Client: The target is a bacterial glycosyltransferase family 1 protein: MRRRFMVCVDNRGYESSLEIRKLYEVLIDRVVEKHHQVRVIDESGEDYLYPEKFFAPVRLPHVTKEKLELMSA

The starting nanobody, numbered sequentially, is: QVQLVESGGGLVQPGGSLRLSCAASGFTISKYQMIWVRQAPGKGPEWIAYIGLGGYTERDDSTKGRFTISRDNAKNTLYLQMTSLKPEDTALYYCAREPPRSLDLDYRGPGTQVTVSS

Computed backbone of the complex, before any changes:
């Protein structure tokens, strides 16, 4: 499966589930994205829907992305 | 028990304004993502806007900024402010609660009719 990471830039109202400035794995879900939301594996380890503007894209070097994916195993 | 009851609909002339209300009971409105949806006869449901737990809002581009979602947490009530109404806005408007993991609405109200006609 494709893994995508984004950085949390806002967590108002969701502070128990998201930390600002932390990287989160984002699952591709185009239906949800049309509604201005994103599917994110949050601090619980399960996927939930969040406002898309709470996350910013990040460019990760290939090595960094691989290491992050191994940590979730 | 969870209940949502909409009000404020009615007959309005083109160019007019309406404010719809959605009174919630059985849950705290600020702890859920809340949405407004409309449905015209013979058409599928259409998302209008949502408001998140912390008050963040988004709205559908098709209404071209004429509709604004808001809430009053002290009254446990959701609002939709509609302006510059057009005949194509004629529909049943209802509020709904969105579950945290899907776009499937777990509770909705019966709706309030908005009719825009000369």
């Amino acid at each position: 499966m494709r893994r995508r990471f984004m950085v949390c830039v806002d967590n108002r109202g969701y502070e128990s589930s998201l930390e600002i400035r932390k990287l989160y794995e984002v699952l591709i879900d185009r239906v949800v994205e049309k509604h201005h939301q994103v599917r994110v594996i949050d601090e619980s380890g399960e996927d939930y829907l969040y406002p898309e503007k709470f996350f910013a894209p990040v460019r990760l070097p290939h090595v960094t992305k691989e290491k992050l994916e191994l940590m979730s195993a | 028990q969870v209940q949502l009851v909409e009000s404020g609909g009615g007959l309005v002339q083109p160019g007019g304004s309406l404010r719809l209300s959605c009174a919630a009971s059985g849950f705290t409105i600020s702890k859920y993502q809340m949405i407004w949806v409309r449905q015209a006869p013979g058409k599928g449901p259409e998302w209008i806007a949502y408001i998140g737990l912390g008050g963040y809002t988004e709205r559908d581009d098709s209404t071209k900024g004429r509709f604004t979602i808001s809430r009053d947490n002290a009254k446990n009530t959701l609002y939709l402010q509609m302006t510059s109404l057009k005949p194509e806005d004629t529909a049943l408007y209802y509020c709904a609660r969105e579950p945290p993991r899907s776009l499937d609405l777990d509770y909705r109200g019966p709706g309030t009719q908005v009719t825009v006609s000369s």

Consultant: The structures and binding effects here are all computed, and would need experiments to confirm them.

Client: What does G54Y in the binder's CDR2 do?

Consultant: It is predicted to diminish binding sharply. The Gly54 backbone hydrogen-bonds to target Arg12, and the mutant has no reliable pose. A ring probably does not fit this part of the loop.

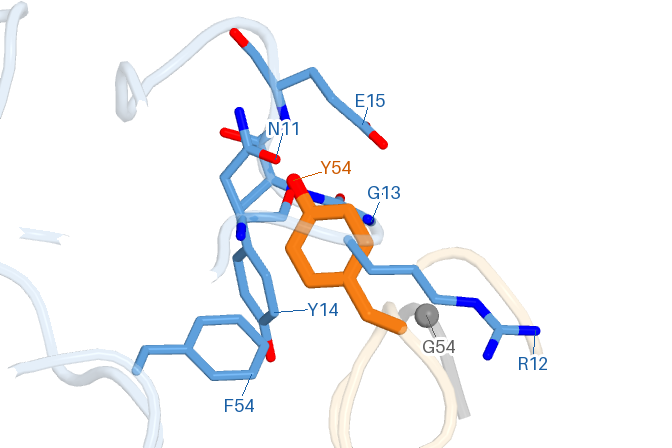
G54Y overlaid on the earlier pose near target Arg12 and Tyr14, with the old residue gray, the new orange and the target blue. The close-ups each come from a single predicted structure, whose polar contacts are dashed; some don't hold up in repeat predictions, and the text doesn't count them.

Client: And Y50T, also in CDR2?

Consultant: Predicted binding diminishes. Binder Tyr50 lies against target His36 and Gln37 and hydrogen-bonds to the His36 backbone. The mutant's placement is uncertain, but threonine seems too short for either job.

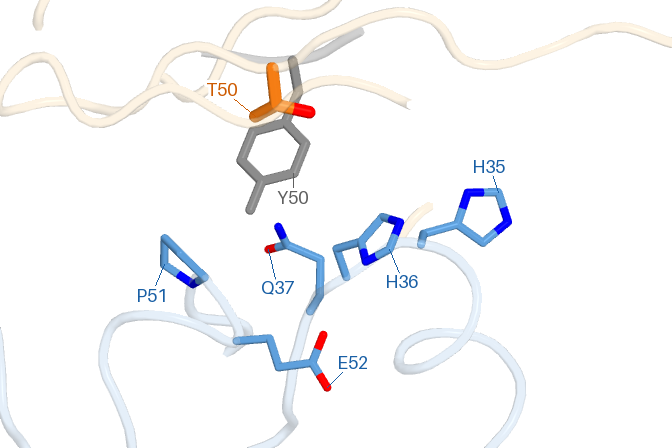
Y50T near target His36 and Gln37.

Client: What about P100I in CDR3?

Consultant: This is expected to diminish binding. Pro100 rests on target Tyr48 and shares a backbone hydrogen bond with target Leu49. No dependable pose emerges with isoleucine; proline's rigid ring may hold the backbone ready for that pairing.

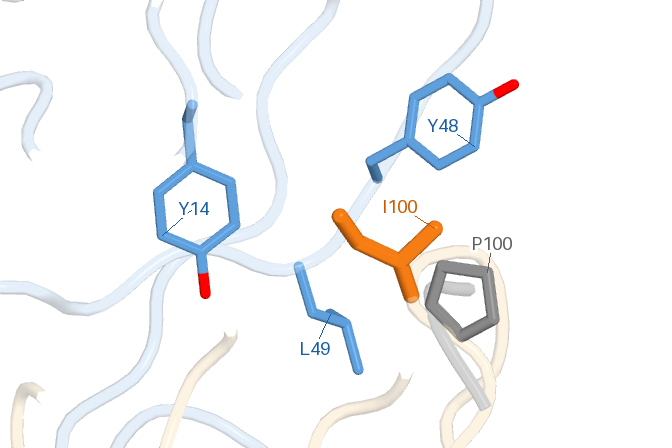
P100I near target Tyr48 and Leu49.

Client: How does E58Y+R101H fare?

Consultant: The pair is predicted to diminish binding. It removes salt bridges from Glu58 to target Lys53 and from Arg101 to target Glu46 and Asp47. Lost charge pairing is a plausible cause, but the pose is unresolved and the two effects cannot be separated.

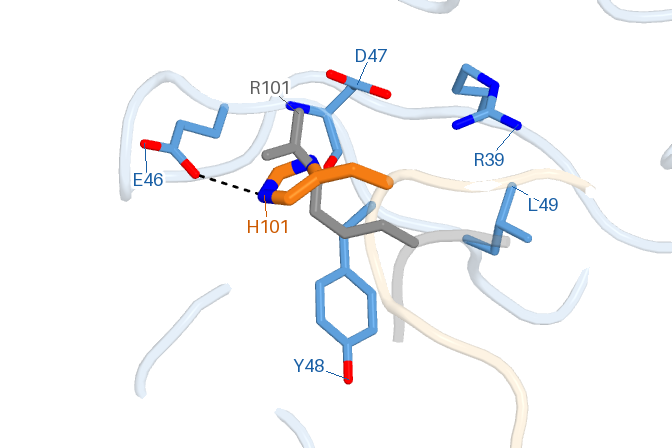
R101H near target Glu46 and Asp47.

Client: And G54H+R101Y?

Consultant: Modelled binding diminishes greatly, with no trustworthy pose. Rings replace both the glycine beside target Arg12 and the arginine facing the target's acidic pair, so either mutation could be responsible.

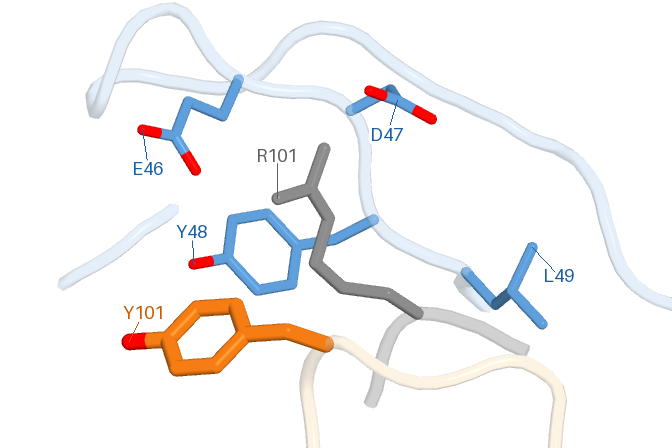
R101Y from the double mutant, overlaid on the earlier pose near target Glu46 and Asp47.

Client: What happens with P100W?

Consultant: It is predicted to diminish binding. Tryptophan could in principle stack on target Tyr48, but the mutant cannot be placed reliably. As with isoleucine, extra hydrophobic surface apparently cannot replace proline's shape.

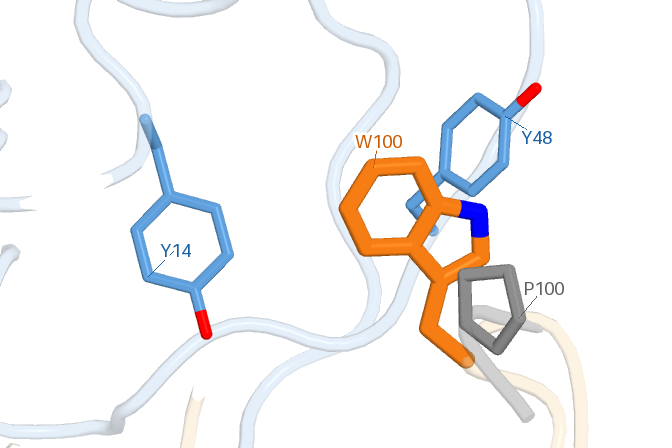
P100W near target Tyr14 and Tyr48.

Client: What about Y50N+E98Y?

Consultant: Expected binding diminishes steeply. Binder Tyr50 leans on target Gln37, while Glu98 in CDR3 hydrogen-bonds to it. Changing both may leave that glutamine without partners, though there is no firm pose to show it.

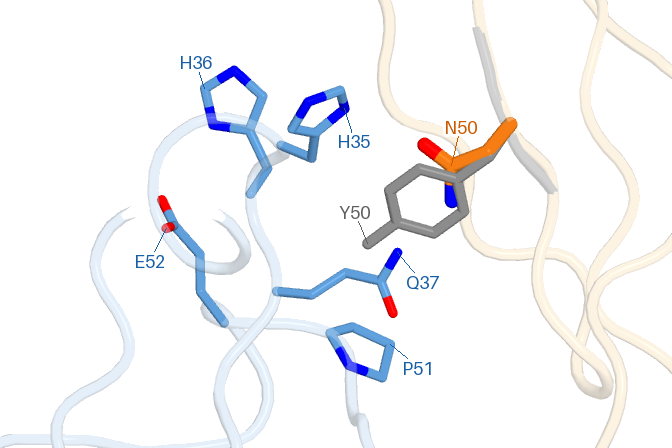
Y50N overlaid on the earlier pose near target His36 and Gln37.

Client: And Y56F in CDR2?

Consultant: Predicted binding is about unchanged. Phenylalanine covers target Pro51, Lys53 and Phe54 just as tyrosine does, suggesting that the hydroxyl adds little. The mutation is not kept.

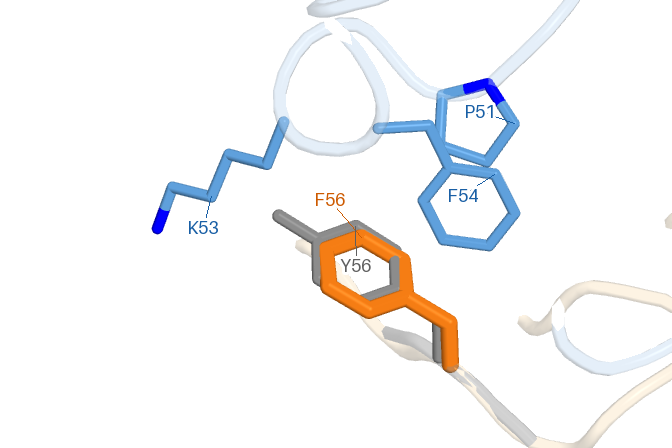
Y56F near target Pro51, Lys53 and Phe54.

Client: What does R101Y do alone?

Consultant: It is predicted to diminish binding severely. Besides its salt bridges, Arg101 hydrogen-bonds to the target's Asp47 backbone, lies along target Tyr48, and bonds to target Arg39 through its own backbone. The mutant's pose is uncertain, but a neutral ring seems a poor substitute for a long, positive side chain beside two acids.

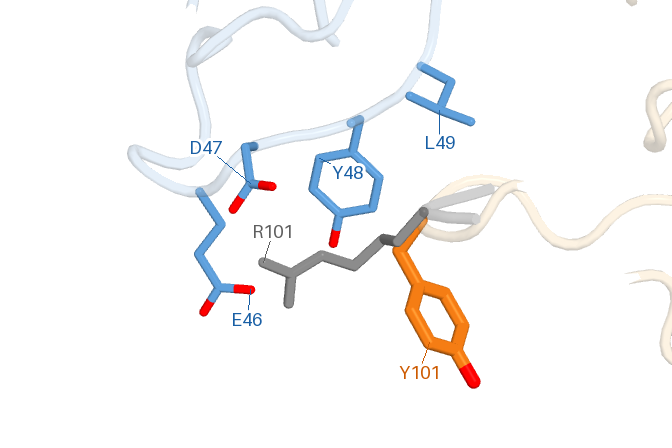
R101Y overlaid on the earlier pose near target Glu46, Asp47 and Tyr48.

Client: How about G52A in CDR2?

Consultant: This is predicted to boost binding greatly. Gly52 only grazes target Tyr14, whereas alanine sits against it, its methyl probably filling a small gap. This mutant replaces the starting nanobody as the working design.

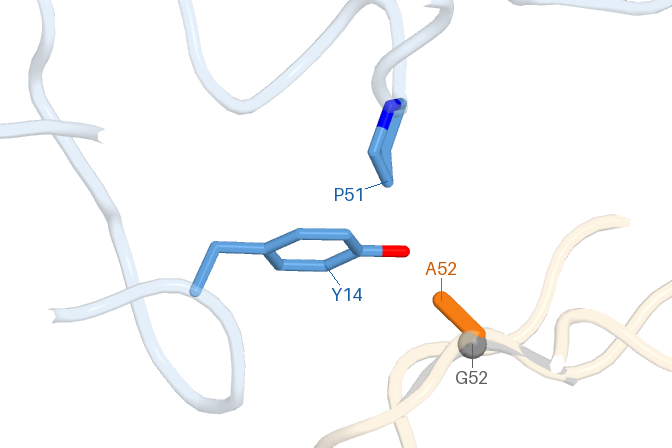
G52A near target Tyr14 and Pro51.

Client: And Y56V+E98Q on top of that?

Consultant: Together they boost predicted binding, and both join the working design. Val56 keeps contact with target Lys53 and Phe54 but leaves Pro51, while Gln98 retains the hydrogen bond to target Gln37 without the charge. The binder's backbone gains a hydrogen bond from Thr57 to target Lys53, and loses those from Leu53 and Gly54 to target Tyr14 and Arg12. Neither mutation can take the credit alone.

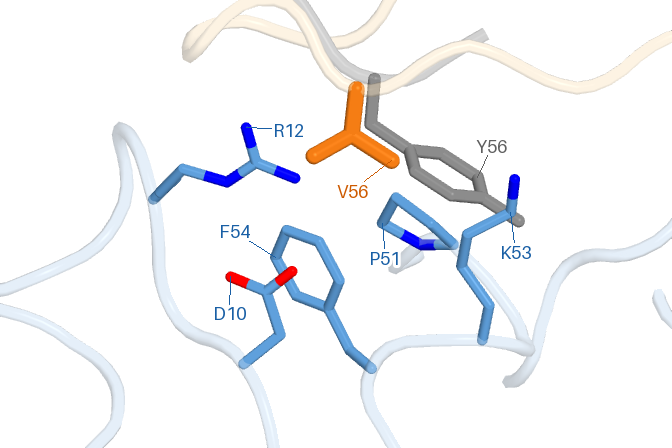
Y56V near target Pro51, Lys53 and Phe54.

Client: What does T57Y do?

Consultant: Modelled binding stays about level, so Thr57 remains. The hydrogen bond to target Lys53 comes from this position's backbone, which tyrosine supplies too.

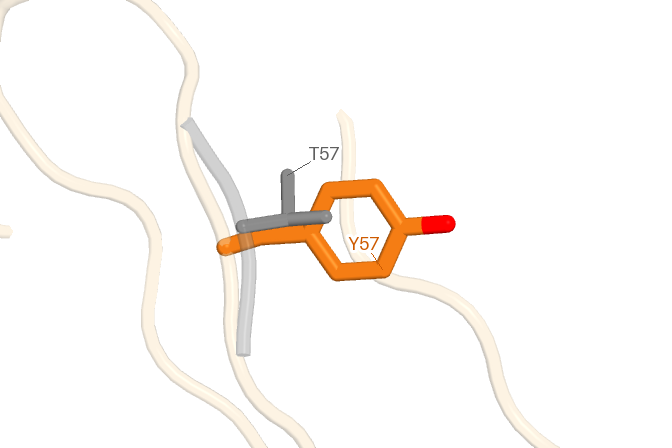
T57Y, with no target residue close enough to be drawn.

Client: And Q33L in CDR1?

Consultant: A boost in binding is predicted, and the working design takes it on. Gln33 hydrogen-bonds to target Tyr14 and Gln37 in the starting model, but by now only brushes them and Pro51. Leucine merely skims target Gln37, and binder Tyr50 gains contact with target His36. Shedding an underused polar group may help, though the contacts do not clearly explain the gain.

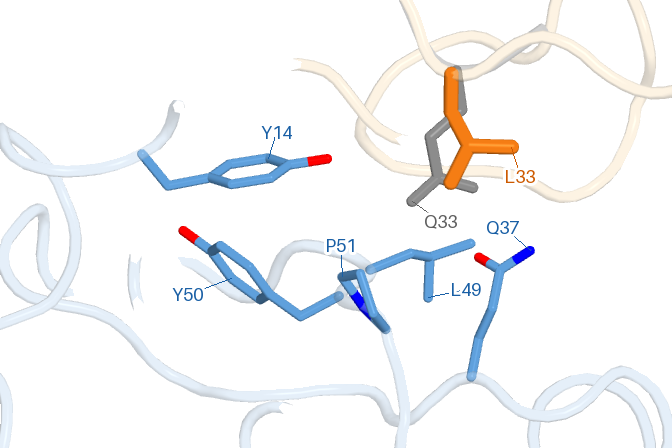
Q33L near target Tyr14, Gln37 and Pro51.

Client: What about G54T?

Consultant: It is expected to diminish binding strongly. Glycine lightly touches target Arg12 and Gly13; threonine presses against target Arg12, Tyr14 and Phe54. Meanwhile binder Ala52 loses target Tyr14, and binder Tyr50 loses target His36. The added bulk seems to push neighbors off their partners.

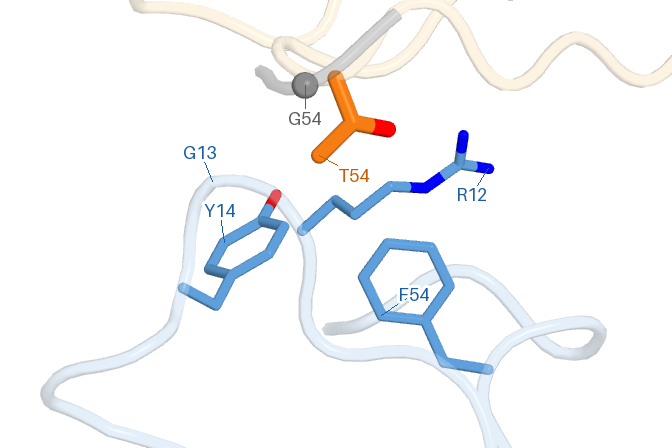
G54T near target Arg12, Tyr14 and Phe54.

Client: How does Q98L fare?

Consultant: Computed binding diminishes sharply, and no convincing pose remains. Leucine is close to glutamine in size but cannot hydrogen-bond to target Gln37 with its side chain, which suggests the polar tip matters.

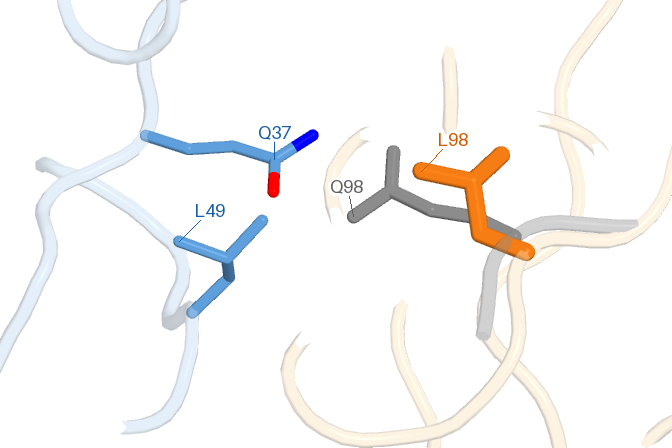
Q98L overlaid on the earlier pose near target Gln37 and Leu49.

Client: And L53P in CDR2?

Consultant: It makes little difference to predicted binding. Proline keeps leucine's contact with target Tyr14 but not Gly13. Binder Ala52 also loses Tyr14, and Glu58 takes over from Val56 in leaning on target Lys53. These shifts may offset one another, and Leu53 stays.

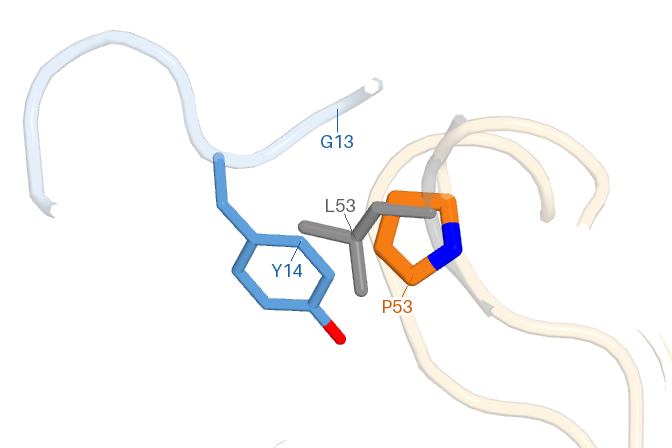
L53P near target Gly13 and Tyr14.

Client: What happens with L33W+V56K?

Consultant: The combination is predicted to diminish binding greatly. Trp33 hydrogen-bonds to target Tyr14 and meets target Gln37, Leu49, Tyr50 and Pro51, while Lys56 reaches target Pro51 as well as Lys53 and Phe54. Yet binder Ala52, Leu53 and Thr57 lose their respective links to target Tyr14, Gly13 and Lys53. Tryptophan may wedge CDR2 away, or the two lysines may repel each other.

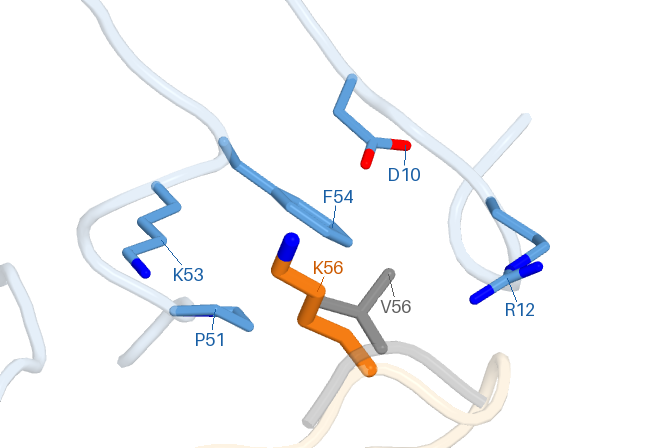
V56K near target Pro51, Lys53 and Phe54.

Client: And Q98S?

Consultant: Predicted binding diminishes severely. The pose is in doubt, but serine, although polar, is probably too short to reach target Gln37 as glutamine does.

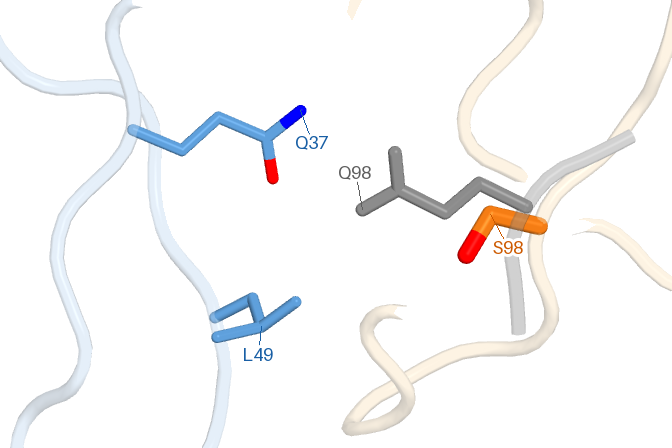
Q98S overlaid on the earlier pose near target Gln37 and Leu49.

Client: What about A52M?

Consultant: It is predicted to diminish binding sharply. Methionine contacts target Pro51 instead of Tyr14, and binder Tyr50 no longer rests on target His36. The space apparently suits a methyl but not a long chain.

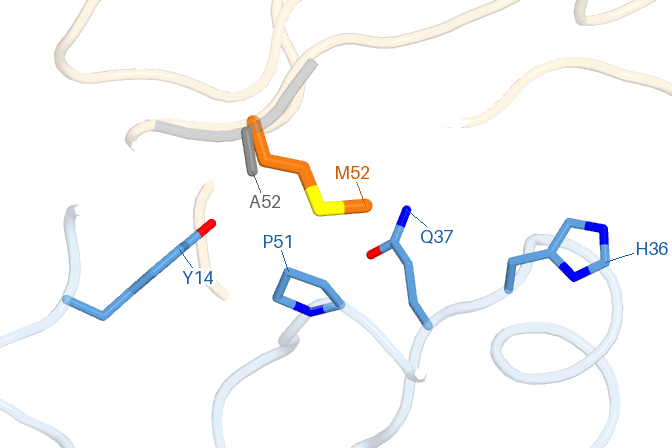
A52M near target Tyr14 and Pro51.

Client: Which design comes out best overall?

Consultant: The working design with G52A+Y56V+E98Q+Q33L, which has a confidently modelled interface and is predicted to bind far better than the start: QVQLVESGGGLVQPGGSLRLSCAASGFTISKYLMIWVRQAPGKGPEWIAYIALGGVTERDDSTKGRFTISRDNAKNTLYLQMTSLKPEDTALYYCARQPPRSLDLDYRGPGTQVTVSS

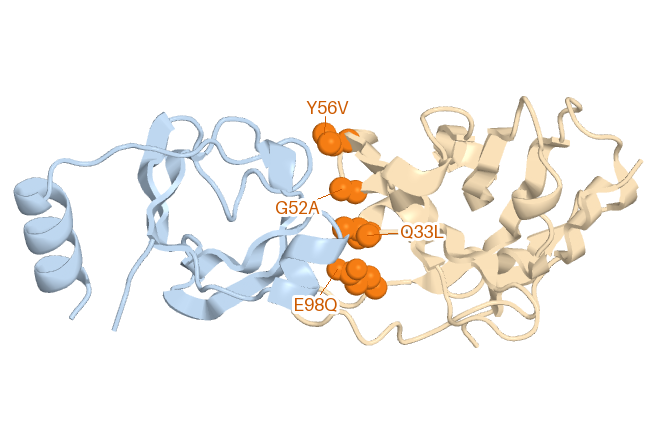
The final complex, with the target pale blue, the binder pale orange and the side chains that differ from the start as orange spheres.

Client: So what does this target want from a binder?

Consultant: In CDR3, the predictions favor Arg101 against target Glu46 and Asp47, Pro100 for backbone pairing with target Leu49, and a polar residue at 98 long enough to reach target Gln37, such as glutamine or glutamate. Binder Leu103 and framework Trp47 also contact the target helix around His35, though neither is varied here.

In CDR2, they favor Tyr50 against target His36 and Gln37, alanine at 52 against target Tyr14, and glycine at 54. Valine or an aromatic ring at 56 suits the patch at target Lys53 and Phe54, with binder Glu58 pairing with that lysine. Binder positions 53 and 57 tolerate some change, and leucine is preferred over glutamine at 33 in CDR1.

The predictions argue against bulk at binder positions 52 and 54, shortening 50, replacing Pro100, losing the charge at 101, and a short or nonpolar residue at 98. They also discourage larger side chains that gain contacts while costing their neighbors theirs.